Residue replacements in a nanobody against ribonuclease P protein subunit p29

The target is ribonuclease P protein subunit p29 from Phlebotominae.

Target sequence: MSSKHFICQRKGVSLDDAEMLHDLWSQYAEGFLKQHNINEDNVKSRSDLKDIVQKMELIGAKIEIKKAKCSSIVGTRGIIIMDSKNMLTLVNLAGRVIHLPKIDCVFEMSIGNLTLLVFGKFLTMRIADRCVKTYKNVLSHEL

Starting nanobody, numbered sequentially along the chain: QVQLQESGGGLVQPGGSLRLSCAASGTTVSINLMGWYRQAPGKERELVASIWPTGTPFYAESVEGRFTISRDNVKNTLYLQMNSLKPEDTAMYYCRDFSRGSWGQGTQVTVSS

The two are predicted to dock like this:
Amino acid sequence: MSSKHFICQRKGVSLDDAEMLHDLWSQYAEGFLKQHNINEDNVKSRSDLKDIVQKMELIGAKIEIKKAKCSSIVGTRGIIIMDSKNMLTLVNLAGRVIHLPKIDCVFEMSIGNLTLLVFGKFLTMRIADRCVKTYKNVLSHEL
Amino acid sequence: QVQLQESGGGLVQPGGSLRLSCAASGTTVSINLMGWYRQAPGKERELVASIWPTGTPFYAESVEGRFTISRDNVKNTLYLQMNSLKPEDTAMYYCRDFSRGSWGQGTQVTVSS
């Protein structure tokens, strides 16, 4: 049986399209971190990191699913193409669309040399009101 | 179903201005990553500008400072204000909804003396 869960429908977004979206997002994300003076030397000590990252755009982010209700999608890597109230939509490395419920997932997101562990349950609102939290065992800081 | 309808193209002299519009239905421009592409004859489509849900814009280097992407959330419409137009800007301009993977039919912009 297919190992692809939460695939609903192709929408004409190819993997090449998603990679272009990721390139745009990467420029945004690096500028965003620079604007807030966030880097690998100070990320653990930033008390304001949660507030800053909660306003961060996710469309275009490249992620790896670390935890999900549907265990068969754990380890899936993809590029976020939609960020709705309750769902993330990704294009995975095979070019397939995956819908990921936010409430039950944890994913890694890499920006340059930083790796952020993001809890989907804190993203169940529109971008302007979001909070992000990281695991204790990754870093002793909130994301 | 998503429908994107561009308008506002035309013939203009170098240094002139045009404002492109993209009326959207079946999608909401304020919550998706939206953008404008262009394609000159015999060339590949290239990204011109995009706008994130927060309103953050990005521009291709060739148009930065001359073009402005914006949107009207009440009219559900995406705009591209094009100033200081050059012959090199001549192309078919397409609206795109990146999140839905949808394209408009295009509107022609021709810049010639």
């Amino acid at each position: 049986m297919s190992s692809k869960h939460f695939i609903c429908q192709r929408k004409g977004v190819s993997l090449d399209d998603a990679e272009m979206l990721h390139d745009l997002w990467s420029q945004y994300a690096e500028g965003f971190l620079k604007q807030h003076n966030i880097n690998e030397d100070n990320v653990k000590s930033r008390s304001d990191l949660k507030d800053i990252v909660q306003k961060m755009e996710l469309i275009g982010a490249k992620i790896e699913i670390k935890k999900a209700k549907c265990s068969s999608i754990v380890g899936t890597r993809g590029i976020i193409i939609m960020d709705s109230k309750n769902m993330l939509t990704l294009v995975n490395l095979a070019g397939r669309v995956i819908h990921l419920p936010k409430i039950d997932c944890v994913f890694e997101m890499s920006i340059g040399n930083l790796t952020l562990l993001v809890f989907g349950k804190f993203l169940t609102m529109r971008i302007a009101d979001r909070c992000v939290k990281t695991y204790k065992n990754v870093l002793s800081h909130e994301l | 179903q998503v429908q994107l309808q561009e308008s506002g193209g035309g013939l203009v002299q170098p240094g002139g201005s045009l404002r492109l519009s993209c009326a959207a239905s079946g999608t909401t421009v304020s919550i998706n990553l939206m953008g404008w592409y262009r394609q000159a004859p015999g060339k590949e489509r290239e990204l011109v500008a995009s706008i994130w849900p927060t309103g953050t814009p990005f521009y291709a280097e060739s148009v930065e400072g001359r073009f402005t992407i914006s949107r009207d959330n009440v009219k559900n419409t995406l705009y591209l204000q094009m100033n200081s137009l050059k012959p090199e800007d001549t192309a078919m301009y397409y609206c795109r909804d990146f999140s839905r993977g949808s394209w408009g039919q295009g509107t022609q912009v021709t810049v010639s003396s």

All structures and binding changes here come from a model's predictions for each variant, and none is measured.

One would expect the F58E variant to bind far more weakly than the starting nanobody, which remains the working design. Phe58 in CDR2 rests against target Gln27, whereas with glutamate the model cannot place the binder reliably. The new negative charge may be unwelcome, since this loop also meets target Glu57.

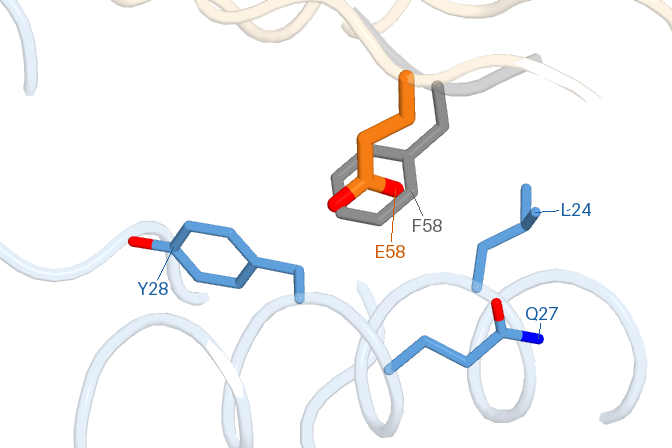
F58E is shown with the old side chain in gray, the new one in orange, and target Leu24, Gln27 and Tyr28 in blue. Only one of the repeated predictions is pictured each time, with dashes for its possible hydrogen bonds; the text counts only contacts that most of the models share.

As a result of W52R, predicted affinity drops sharply. Trp52 in CDR2 lies against target Leu24 and Glu57, and the arginine design has no dependable binding mode. Arginine could in principle pair with the glutamate, but a long, charged side chain probably suits this partly hydrophobic spot poorly.

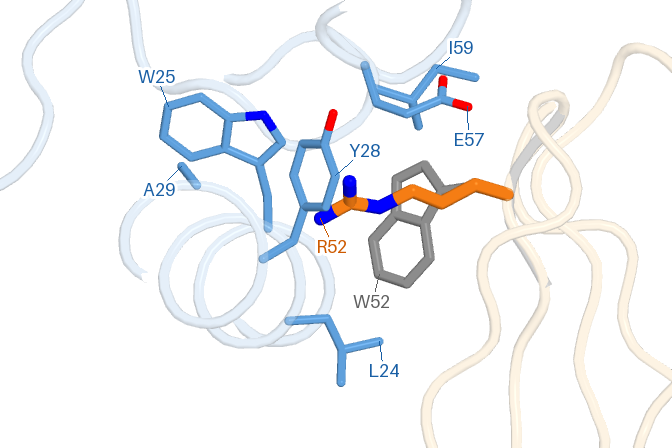
W52R is laid onto the earlier design's pose, beside target Leu24, Trp25, Tyr28, Ala29, Glu57 and Ile59.

Computed binding for I31V is about equal to that of the working design, so isoleucine stays. Ile31 in CDR1 only grazes target Ile59 and Arg126, and the shorter valine makes no lasting contact. Those glancing contacts seem to be worth little.

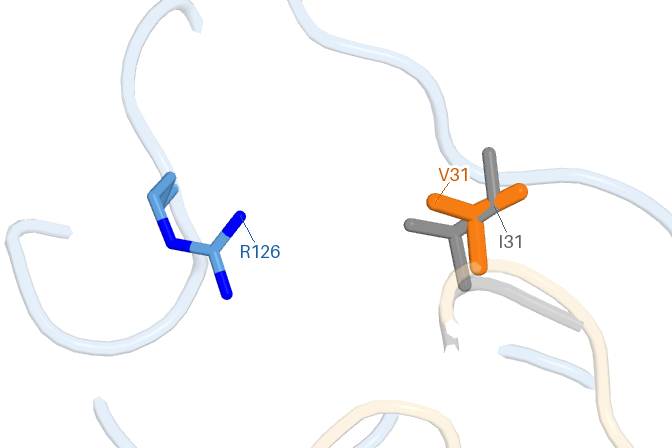
I31V is shown with target Arg126.

Judged against the working design, G101W confers greatly diminished binding in the model. Gly101 in CDR3 just brushes target Gly12 and Val13, and tryptophan leaves the binder's placement uncertain. There may be no room for the large ring, or the loop may need glycine's backbone flexibility.

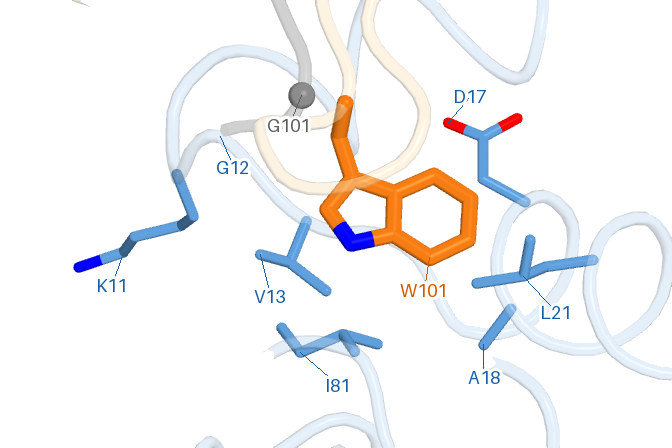
G101W is shown with target Lys11, Gly12, Val13, Asp17, Ala18, Leu21 and Ile81.

With F58N, the binder's predicted hold on the target is essentially unchanged, and the replacement is not kept. Asparagine gives up the ring's contact with target Gln27 and finds no steady partner, while binder Trp52 gains contacts with target Trp25 and Ile59. The ring thus looks dispensable in this pose, which suggests that charge is the trouble with F58E.

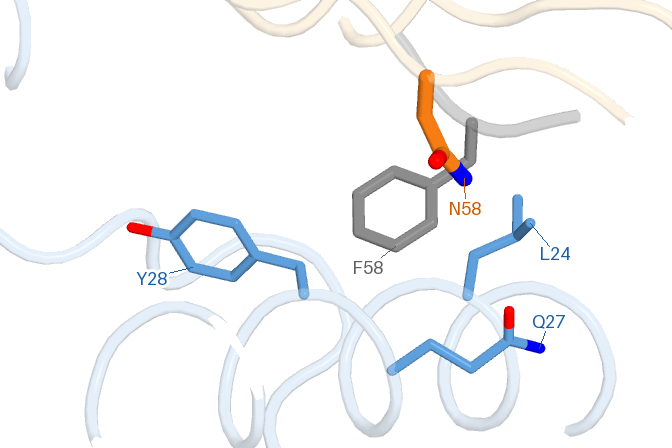
F58N is shown with target Leu24, Gln27 and Tyr28.

The next design models T54V, which appears to impair binding. Thr54 in CDR2 hydrogen bonds to target Glu57 through both backbone and side chain, and sits against that residue and target Ile127. Valine is similar in shape but has no hydroxyl, and the model no longer settles on a pose. The side-chain hydrogen bond probably helps anchor the loop.

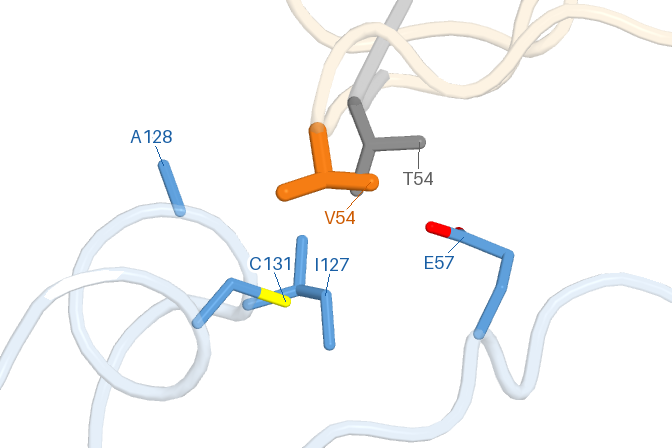
T54V is shown with target Glu57, Ile127, Ala128 and Cys131.

One would expect the S99Q variant to bind more tightly than the working design, and it is carried forward. Serine and glutamine at this CDR3 position both hydrogen bond to the backbone of target Ile81, but the binder shifts. Its Ser50 now meets target Leu24, its Trp52 meets target Trp25, and its Thr56 hydrogen bonds to target Glu57. Meanwhile binder Leu33 leaves target Ile59, and binder Thr54 loses its backbone bond to target Glu57. The longer side chain may preserve the strand contact while letting CDR2 settle more favorably.

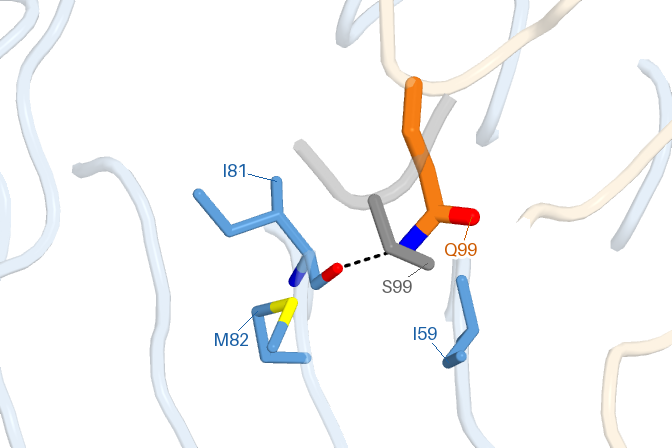
S99Q is shown with target Ile59, Ile81 and Met82.

As a result of W52V, predicted affinity increases, and the replacement joins S99Q in the working design. Binder Trp52 spans target Leu24, Trp25, Tyr28 and Glu57, whereas valine sits against target Glu57 and Ile59, and the pose moves again. Binder Leu33 trades target Leu24 for Ile59, and in the framework Tyr37 gains a hydrogen bond to target Asp17 and Leu47 reaches target Met20. The recently gained Ser50 contact and Thr56 hydrogen bond disappear. Unlike arginine, valine is compact and nonpolar, which plausibly lets the binder seat itself better along the target's helical surface.

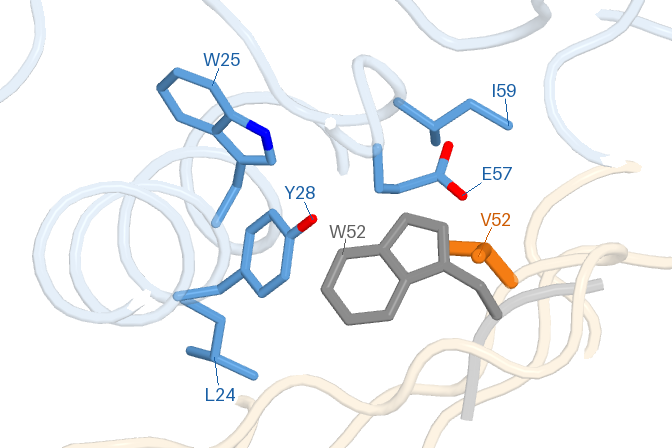
W52V is shown with target Leu24, Trp25, Tyr28, Glu57 and Ile59.

Computed binding for F58K is roughly level with that of the working design, which keeps phenylalanine. In the current pose, binder Phe58 lies across target Leu21, Leu24, Trp25, Tyr28 and Glu57. Lysine retains all of these but Leu21, which binder Phe98 picks up. Its long hydrocarbon stem can apparently stand in for the ring, and a positive charge should be comfortable beside the target's glutamate.

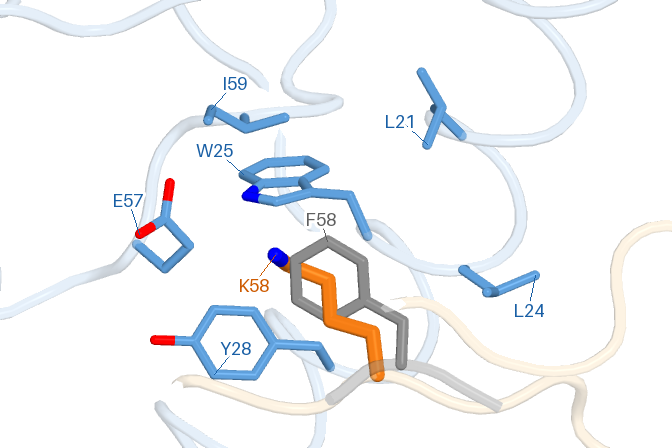
F58K is shown with target Leu21, Leu24, Trp25, Tyr28, Glu57 and Ile59.

Judged against the working design, L33F confers much weaker predicted binding. Leu33 in CDR1 touches target Leu21 and Ile59, and phenylalanine keeps both while adding target Ile81. Hydrogen bonds also appear from binder Thr56 to target Glu57 and from the backbone of binder Tyr59 to target Gln27. These contacts do not explain the loss, though crowding by the rigid ring is one possibility.

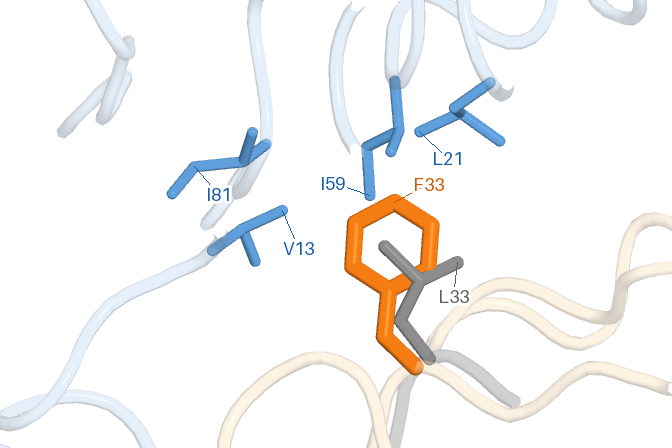
L33F is shown with target Val13, Leu21, Ile59 and Ile81.

With F98L, the modeled hold on the target tightens, and the working design takes on this replacement too. Phe98 in CDR3 presses against target Val13 and Asp17, while leucine only skims them. Lighter contact does not by itself account for the gain. Perhaps a smaller side chain eases the fit around Asp17, the target partner of binder Tyr37 and Arg96.

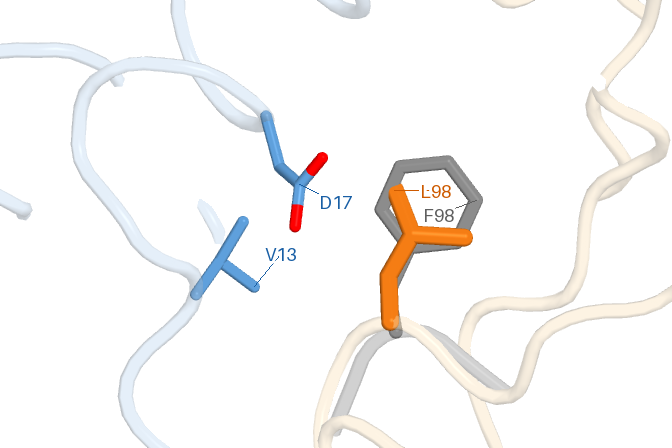
F98L is shown with target Val13 and Asp17.

What is modeled next is R96K, and it appears to leave binding unaffected, so arginine stays. Either residue at this CDR3 position forms a salt bridge with target Asp17. The positive charge seems to matter more than the group that carries it.

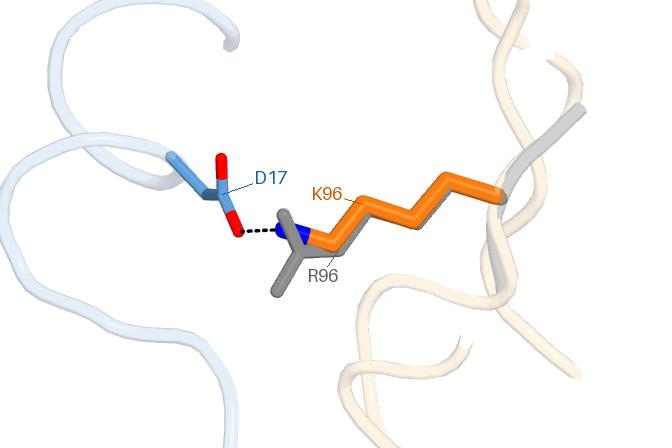
R96K is shown with target Asp17.

One would expect the R100S variant to bind about as tightly as the working design, and it is not adopted. Arg100 in CDR3 makes only marginal contact with target Arg10 and Lys11, and serine has no consistent partner. A hydrogen bond from binder Glu64 to target Gln27 also goes. Removing a positive charge near two others might sound helpful, but this one is probably too peripheral to count.

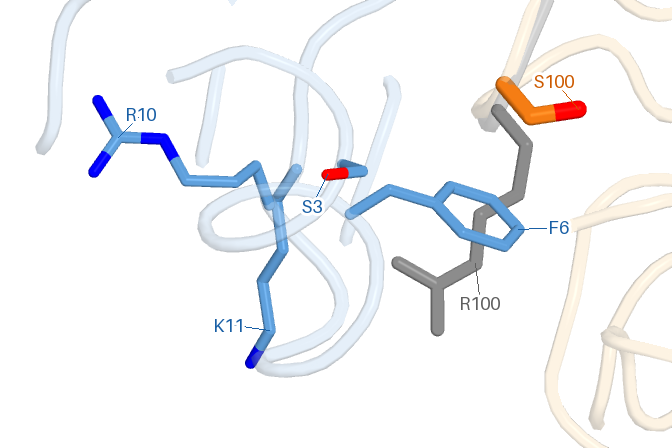
R100S is shown with target Ser3, Phe6, Arg10 and Lys11.

As a result of S50F, predicted affinity decreases. Ser50 in CDR2 scarcely reaches target Leu21 and Leu24, while phenylalanine lies against both. Binder Leu98 also gains target Leu21, and binder Gln99 forms a backbone-to-backbone hydrogen bond with target Gly12. However, binder Phe58 loses target Leu21, so the new ring may be competing for a surface that is already well covered.

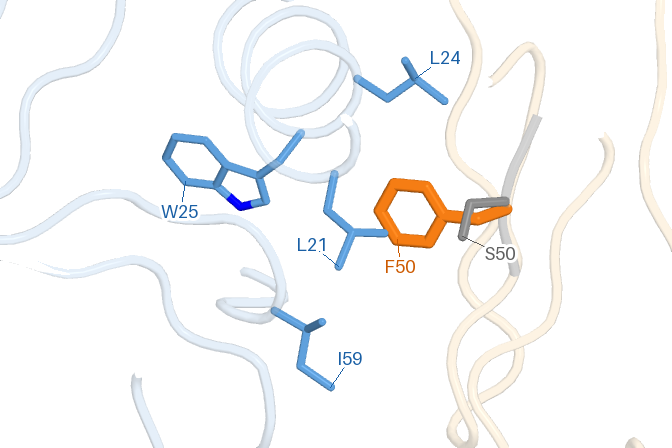
S50F is shown with target Leu21, Leu24, Trp25 and Ile59.

Computed binding for Y59D is about the same as for the working design, so tyrosine stays. Tyr59 in CDR2 lightly touches target Leu24 and Gln27, whereas aspartate hydrogen bonds to that glutamine through backbone and side chain. Binder Ala60 gains contact with target Leu24, but binder Glu64 loses its bond to target Gln27. This looks like an even exchange of polar partners.

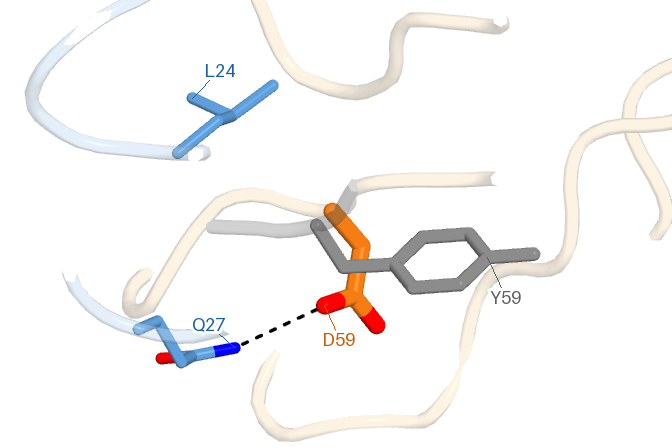
Y59D is shown with target Leu24 and Gln27.

The best design overall combines W52V, F98L and S99Q. It is predicted to bind far better than the starting nanobody, and its interface is modeled with confidence.

Final sequence: QVQLQESGGGLVQPGGSLRLSCAASGTTVSINLMGWYRQAPGKERELVASIVPTGTPFYAESVEGRFTISRDNVKNTLYLQMNSLKPEDTAMYYCRDLQRGSWGQGTQVTVSS

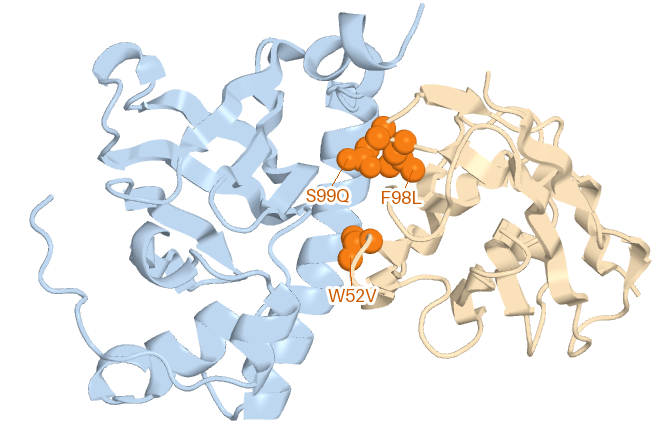
The whole final complex has the target in pale blue and the binder in pale orange, with the side chains that differ from the start as orange spheres.

The predictions favor a binder that covers the target's hydrophobic helical surface of Met20, Leu21, Leu24, Trp25 and Tyr28, here with its own Leu33, Tyr37, Leu47, Thr56 and Phe58. Polar anchors flank that patch. Target Asp17 takes a hydrogen bond from binder Tyr37 and a salt bridge from arginine or lysine at binder position 96, while target Glu57 pairs with binder Thr54, whose hydroxyl seems worth keeping. The preferred binder also has a compact, nonpolar valine at 52, leucine rather than phenylalanine at 98, and the longer polar glutamine at 99.

On the binder, the predictions argue against the bulky aromatics tried at 33, 50 and 101, arginine at 52, valine at 54 and, at least in the starting pose, glutamate at 58. They tolerate asparagine or lysine at 58 and the peripheral replacements at 31, 59 and 100. Overall, they favor side chains that fit the available space and preserve the polar anchors over those that simply add contacts.